# A helical minibinder against a putative acetyltransferase

The target was a putative acetyltransferase, or possibly one domain of it. The site lay mainly along its N-terminal helix, which presented hydrophobic side chains flanked by lysine and arginine, and extended onto neighbouring loops and strands.

Target sequence: MLHRLRLAIRKIARSFYTKKVIKSAAKTGVGIKVNFKTVVNKNTTLGNNFNSNGLIIIGRGKVSIGDNFHCGLGCYIITENHNHKGEKIPYDSTYIVKDTVIGDNVWLGINVTILPGVTIGEGVIVQAGSVVVNDVPPLSIVGGHPAKVFSHRDAEHYFQLKDNKQFH

The starting binder had 80 residues, forming two helices joined by a long, acidic loop.

Starting sequence: PSIKEIILMAVILAVVQVAKDSSTPPYDPDDDDDEDGYYYGLTEDDFKDLFKIAFEAAEELLKELEEEEEEEEKKKKKKK

This is the structural model for those sequences.
Amino acid sequence: MLHRLRLAIRKIARSFYTKKVIKSAAKTGVGIKVNFKTVVNKNTTLGNNFNSNGLIIIGRGKVSIGDNFHCGLGCYIITENHNHKGEKIPYDSTYIVKDTVIGDNVWLGINVTILPGVTIGEGVIVQAGSVVVNDVPPLSIVGGHPAKVFSHRDAEHYFQLKDNKQFH
Amino acid sequence: PSIKEIILMAVILAVVQVAKDSSTPPYDPDDDDDEDGYYYGLTEDDFKDLFKIAFEAAEELLKELEEEEEEEEKKKKKKK
Repeated sequence: MLHRLRLAIRKIARSFYTKKVIKSAAKTGVGIKVNFKTVVNKNTTLGNNFNSNGLIIIGRGKVSIGDNFHCGLGCYIITENHNHKGEKIPYDSTYIVKDTVIGDNVWLGINVTILPGVTIGEGVIVQAGSVVVNDVPPLSIVGGHPAKVFSHRDAEHYFQLKDNKQFH
Repeated sequence: PSIKEIILMAVILAVVQVAKDSSTPPYDPDDDDDEDGYYYGLTEDDFKDLFKIAFEAAEELLKELEEEEEEEEKKKKKKK
């Protein structure tokens, strides 16, 4: 009984969080799976098989996320900053808004922050706790603050799995 | 408590847990010109969705448990 109730509670939460994301985004593919509070904006496009354990998009900038995305808890995509080059200190009432592009098959570890205007290529892995400040080339494995490339996926292995549609 | 009452309590707990987890803001009070973009809790429509999902899950679980009882009774009769 207790296991059945716990599973039912998790299904309720997943169904609700998933529905809320689908209603909030501009467009989504199929197979959306959201396990925890996830906030997107009305300019967000999600591909197929979007998986989130807790992603928060901050600001009004356009965010495009490709197919088979996965992220851990505590992830942020920031799309805007206050303008420190304006008429007041520390910033004025204006914002600098930048768009974010995330390719297919990207995996973000827990507590990853993506700064405004970043493009992340397909198949990228971002290690837990990283802050991504610059564009990331496809198939890179990056980590740190600022995140830097420290390894790569094996290209033959990656494309073999991709071509055979072996996605989680 | 009856099995239906236990399931109802689980539904209420699920709703409370989701509402609690949904209430944590990233907050900038100077920039709340779009309350939907910075709103940090569930709206009335969100609660309607959540309750509907929760009661549908409860009905499904109750149906599954009733079917399992019927199958167990069939097994006991065949075992004789």

All structures and outcomes here were computed by a structure prediction model, and none has been tested experimentally. Each mutant was compared with the parent, the best design up to that point.

## The loop and the helical faces

The first substitution, Y39H, replaced a binder loop tyrosine that made no consistent contact with the target. Predicted binding was essentially unchanged, and the parent was retained. The histidine only grazed target Lys37, so there was probably little at stake in this pose.

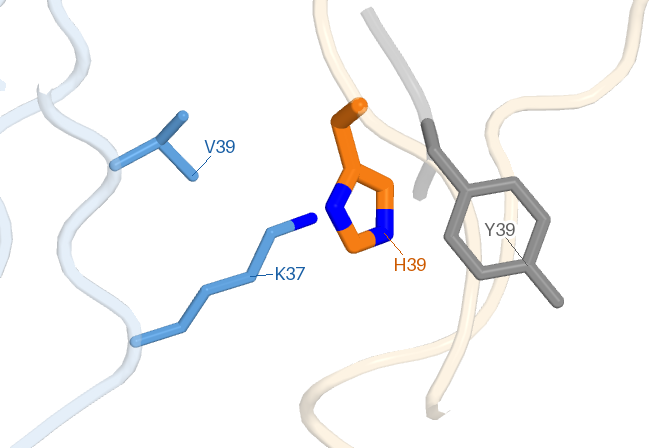
Y39H near target Lys37 and Val39, with the old binder superposed on the new pose, the old side chain in gray, the new one in orange and target residues in blue. Only one of the repeated predictions is pictured each time, with dashes for its possible hydrogen bonds; the description keeps to bonds found in a majority of the models.

The next mutant combined I3F, A54R and E64R. Binder Ile3 had no regular partner, Ala54 lay against target Ile12, and Glu64 formed a salt bridge with target Arg4. The calculation strongly disfavored the combination and could not place it reliably. Arginine at 54 would bring bulk and charge to a hydrophobic contact, and at 64 it would face another positive charge, but the individual effects could not be separated.

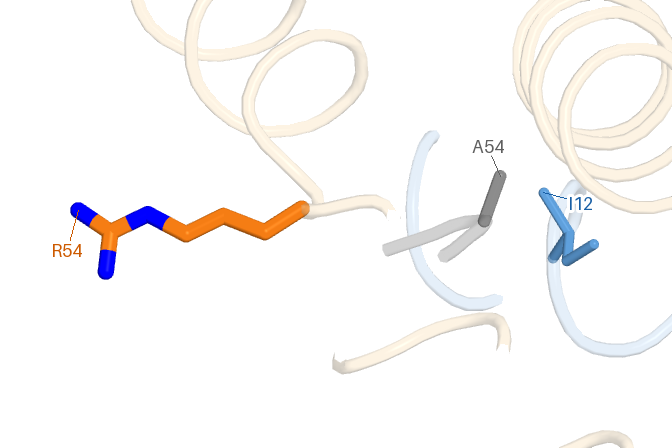
A54R beside target Ile12, with the mutant superposed on the parent's pose.

V18I added a carbon to a side chain in the binder's first helix that rested on target Ala13, Phe16 and Tyr17. This was a predicted gain, and the mutant became the parent. Ile18 kept the same partners and presumably filled the space among them more completely. Binder Ile7, Val11 and Leu42 also picked up target Leu5, Ile12 and Lys20, respectively, while binder Ala14 left Ile12 and binder Asp49 left Phe16.

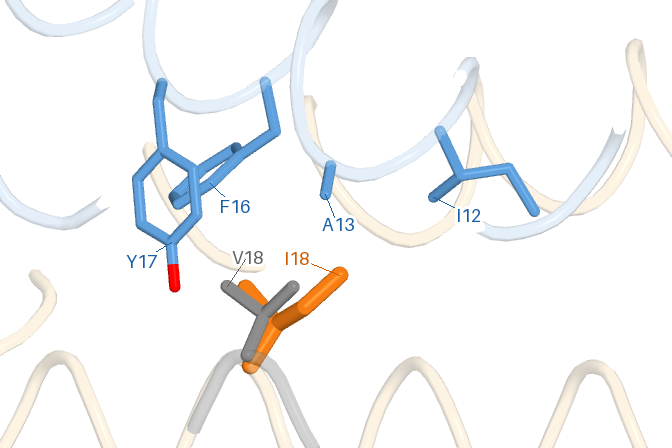
V18I among target Ile12, Ala13, Phe16 and Tyr17.

## Acidic residues in and beside the loop

D30E, L42S and D46L came together. Binder Asp30 hydrogen-bonded to target His82 and Tyr91, Leu42 covered target Phe16 and Lys20, and Asp46 touched those same residues while pairing with the charges of Lys20 and Lys23. The predicted effect was strongly negative, with no dependable binding geometry. Losing both hydrophobic cover and a complementary charge was a plausible cause, though the longer acid at 30 may have contributed.

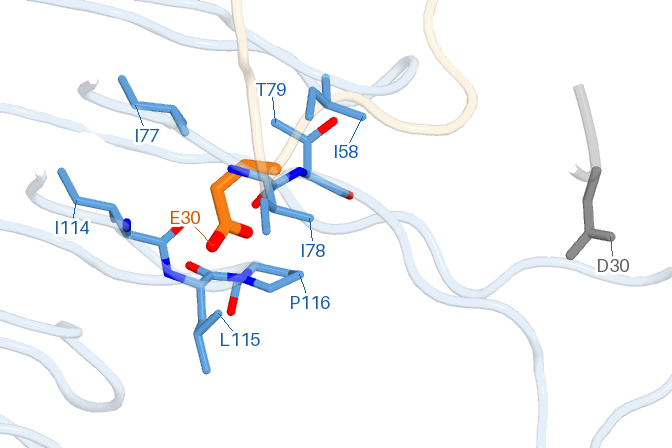
D30E near target Ile58, Ile77, Ile78 and Thr79, with the mutant superposed on the parent's pose.

D45E lengthened an acid in the binder's second helix that just reached target Lys23. The calculation had no real preference, so Asp45 stayed. The glutamate did form a salt bridge with Lys23, while binder Leu42 lost its contact with target Lys20. The changes may have cancelled, or an exposed ion pair may have added little where binder Asp46 already engaged that lysine.

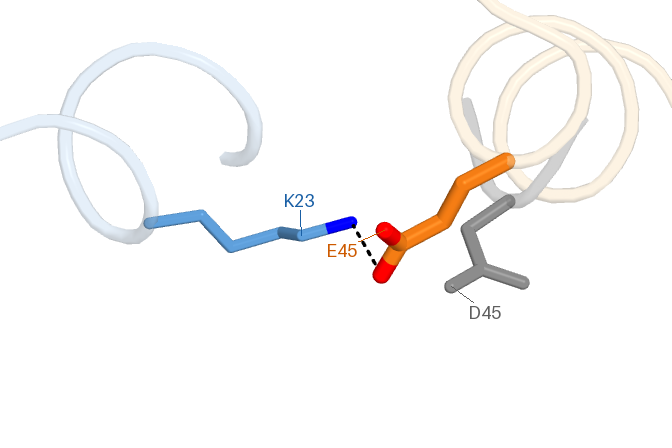
D45E next to target Lys23.

D28E made the same exchange at a binder loop position with no lasting target contact. Predicted binding stayed about level, and the parent stood. Glu28 found no partner either, which probably explained the indifference, although backbone hydrogen bonds appeared between binder Asp21 and target Lys37, and between binder Tyr38 and target Gly59.

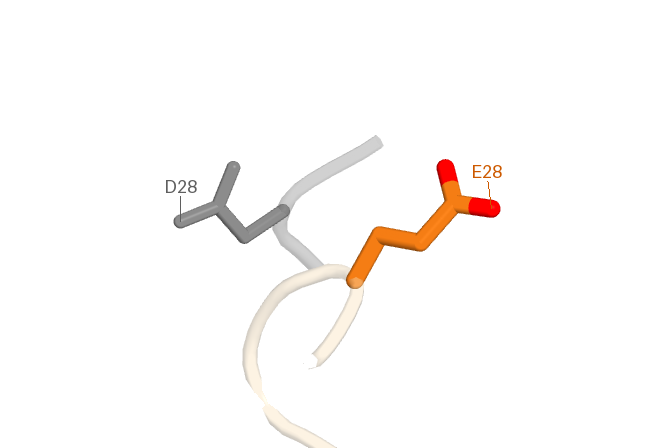
D28E, with no target residue close enough to be drawn.

## Along the second helix

Another mutant carried I3F, D46V and L61W. In this parent, binder Ile3 touched target Met1, Asp46 bridged to target Lys20 and Lys23 beside Phe16, and Leu61 sat against target Arg4 and Leu5. It was a much poorer predicted binder, and its placement was uncertain. Valine could not supply the salt bridges, and the new aromatic rings may have crowded the start of the target helix. No one substitution could be blamed.

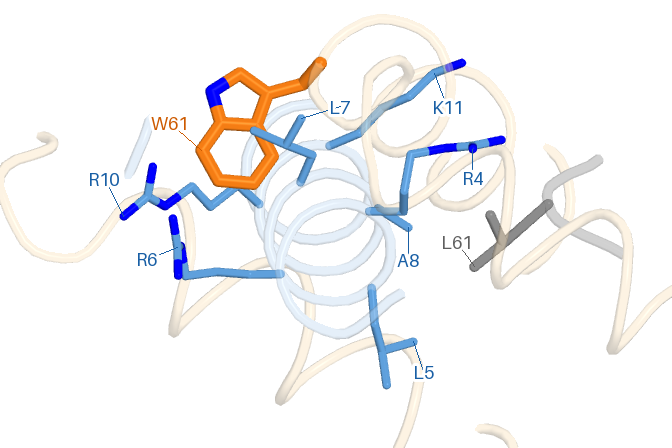
L61W near target Arg4, Leu5 and Ala8, with the mutant superposed on the parent's pose.

L50F changed only the binder leucine lying against target Phe16. The result was a large predicted loss. Phe50 still met Phe16, but farther along, binder Leu61 lost target Leu5 and binder Glu64 lost its salt bridge to target Arg4. New contacts elsewhere, including binder Tyr38 with target Asn41, did not compensate. The rigid ring probably fitted less well than leucine and disturbed the seating of the helix.

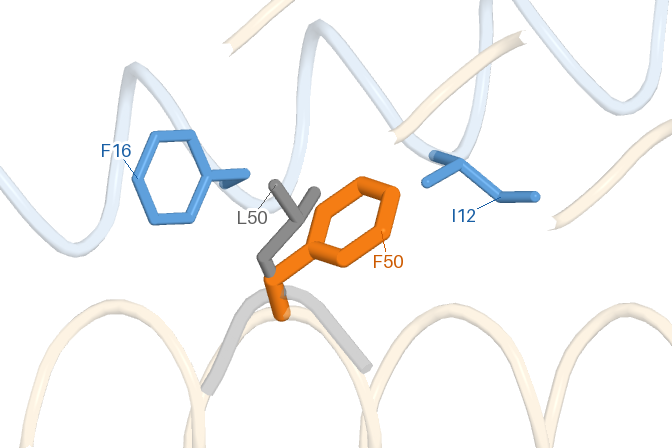
L50F beside target Ile12 and Phe16.

D46W, E64T and E68G replaced binder acids at both ends of this helix: Asp46, paired with target Lys20 and Lys23, and Glu64 and Glu68, both paired with target Arg4. Predicted binding was sharply reduced. Trp46 retained only the contact with target Phe16, and Thr64 and Gly68 held nothing consistently. The pose shifted, giving the binder's first helix different hydrophobic partners. Together, these acids had likely helped keep the helices in register.

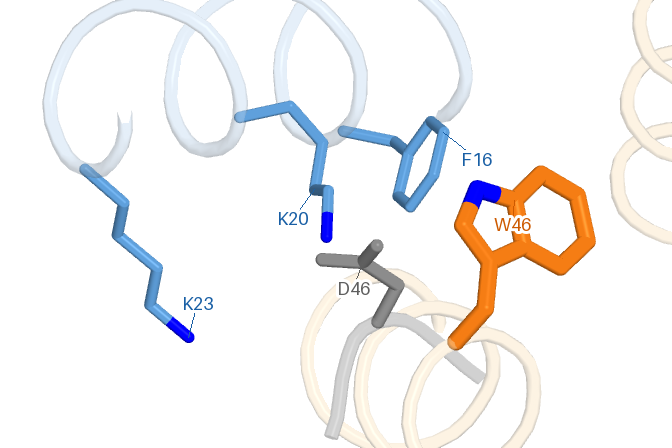
D46W near target Phe16, Lys20 and Lys23.

Next came D21I, A54W and L61D, at binder positions that touched target Phe36, Ile12, and Arg4 with Leu5, respectively. The calculation heavily disfavored this mutant and gave no trustworthy arrangement of the complex. Tryptophan may have been too large for the alanine's space, and aspartate would offer little to Leu5, but neither idea was tested alone.

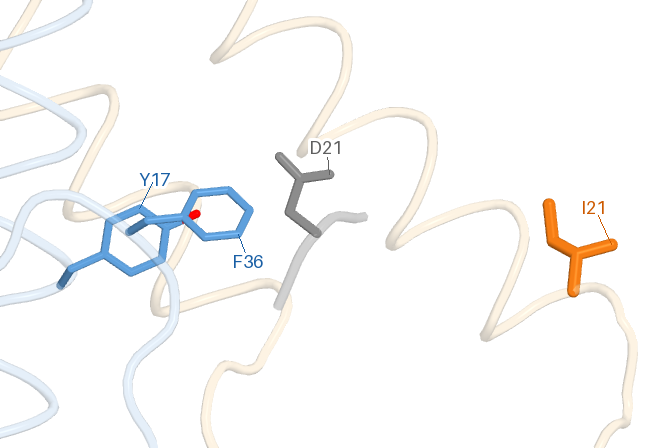
D21I near target Tyr17 and Phe36, with the mutant superposed on the parent's pose.

## The target's lysine-rich edge

S22A, Y40H and A57E were introduced together. Binder Ser22 brushed target Phe16, Tyr17 and Lys37, Tyr40 had no stable contact, and Ala57 lay against target Ile12. This mutant was a better predicted binder, and all three substitutions passed into the new parent.

Ala22 remained marginal and His40 unengaged, whereas Glu57 kept Ile12 and added packing and a salt bridge with target Lys11. Glutamate seemed suited to this boundary, with its methylenes beside the isoleucine and its charge at the lysine. Still, it could not take sole credit. Binder Glu35 also gained a salt bridge to target Arg60, binder Tyr39 reached target Lys20, and binder Asp21 made a backbone hydrogen bond to target Lys37, while binder Ile7 and Val11 released target Leu5 and Ile12.

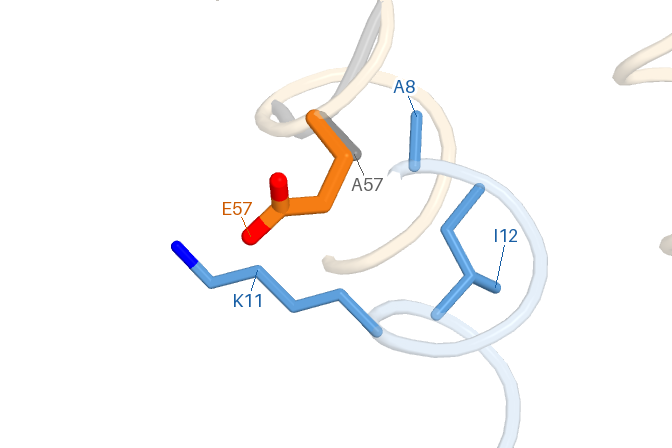
A57E near target Ala8, Lys11 and Ile12.

D49W replaced a binder aspartate that formed salt bridges with target Lys19 and Lys23. The predicted effect was negative, and the substitution was dropped. Tryptophan spread across target Phe16, Lys19, Lys20 and Lys23, but without the charge pairing. The binder loop also lost the links from Glu35 to target Arg60, Tyr38 to target Glu80, and Tyr39 to target Lys20. Broader side-chain contact apparently did not repay these losses.

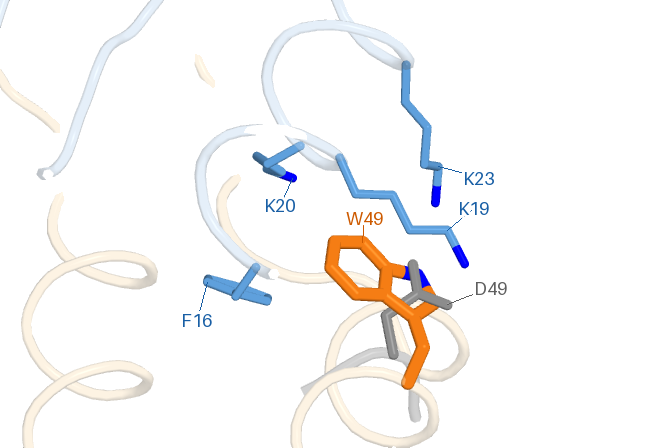
D49W among target Phe16, Lys19, Lys20 and Lys23.

## Around binder Asp21

D21E was combined with Y39H and D49T. Binder Asp21 had its backbone hydrogen bond to target Lys37, Tyr39 now nestled against target Lys20, Lys37 and Val39, and Asp49 paired with target Lys19 and Lys23. The calculation disfavored the mutant. Glu21 switched to a hydrogen bond with target Tyr17 and contact with Phe36, His39 disengaged, and Thr49 only skimmed target Phe16 and Lys19. Binder Ile18 lost Tyr17, and binder Tyr38 lost target Glu80. Removing the charge at 49 was again a suspect, as was replacing a tyrosine that had joined the interface since it was first tested.

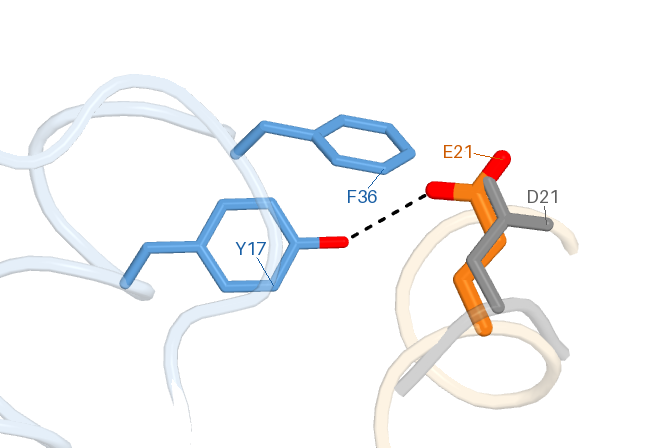
D21E in the mutant with Y39H and D49T, near target Tyr17 and Phe36.

D21E was then made alone, at the same aspartate linked to target Lys37. Predicted binding hardly moved, and the parent kept Asp21. Glutamate preserved the backbone hydrogen bond and leaned on target Phe36 and Lys37. This suggested that the preceding loss had depended on the accompanying substitutions.

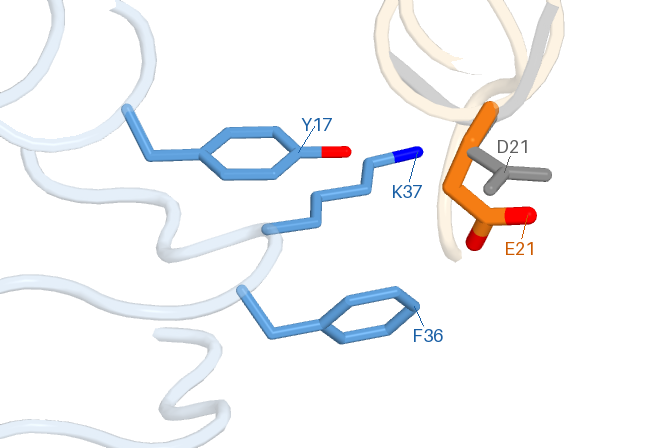
D21E alone, near target Tyr17, Phe36 and Lys37.

A14G, D21E and E35P altered the binder's contact with target Ile9, its hydrogen bond to Lys37 and its salt bridge to Arg60, respectively. The outcome was a predicted loss. Gly14 scarcely reached Ile9, Glu21 again turned to target Tyr17 and Phe36, and Pro35 only brushed target Tyr95. Binder Tyr38 and Tyr39 lost target Glu80 and Lys20, despite some new packing along the helices. Since D21E alone was neutral, the likelier causes were a helix-weakening glycine, a proline that removed a charge and constrained the loop, or both.

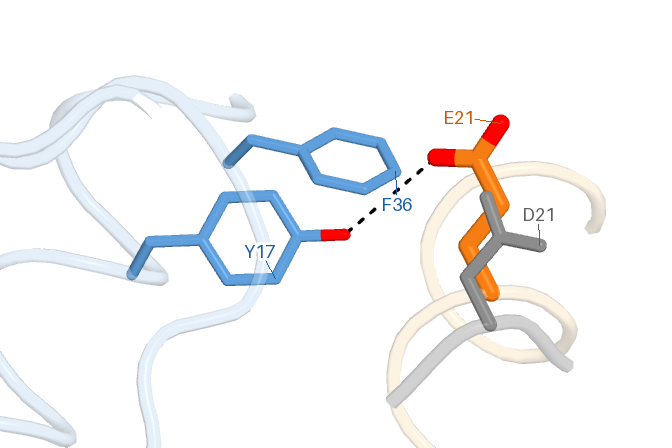
D21E in the mutant with A14G and E35P, near target Tyr17 and Phe36.

## What the target wants

The best design carried V18I, S22A, Y40H and A57E. It was a better predicted binder than the start, with a confidently modelled interface.

Final sequence: PSIKEIILMAVILAVVQIAKDASTPPYDPDDDDDEDGYYHGLTEDDFKDLFKIAFEEAEELLKELEEEEEEEEKKKKKKK

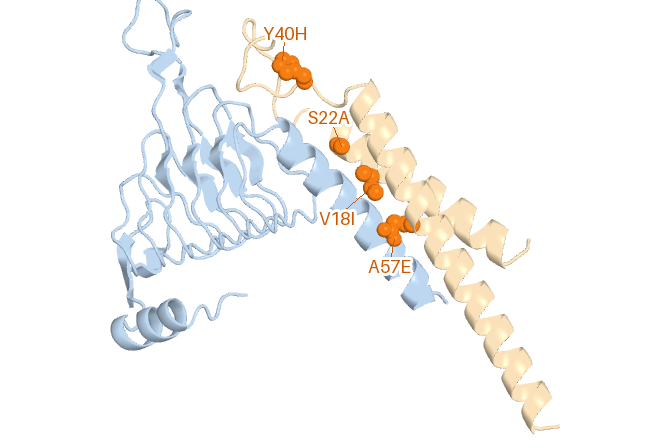
The final complex, with the target in pale blue, the binder in pale orange and side chains that differ from the start as orange spheres.

The predictions favored closely fitted aliphatic side chains along the target's hydrophobic stripe of Leu5, Ile9, Ile12, Ala13 and Phe16. Binder Ala10, Ala14, Ile18, Leu42, Leu50, Ile53, Ala54 and Leu61 supplied that surface. The clearest evidence was for isoleucine over valine at 18 and leucine over phenylalanine at 50.

Around the stripe, they favored acids facing the target's positive charges: binder Asp46 at Lys20 and Lys23, Asp49 at Lys19 and Lys23, Glu57 at Lys11, Glu68 at Arg4, and Glu35 at Arg60. Most of this support came from combined substitutions. Beyond the helices, binder Tyr38 and Tyr39 held the loop against the target, and either acid served at 21.

The changes to avoid, on these predictions, were bulky residues at tight helical contacts and the loss of paired acids, even in exchange for more hydrophobic surface. Simply lengthening a peripheral acid brought no predicted gain.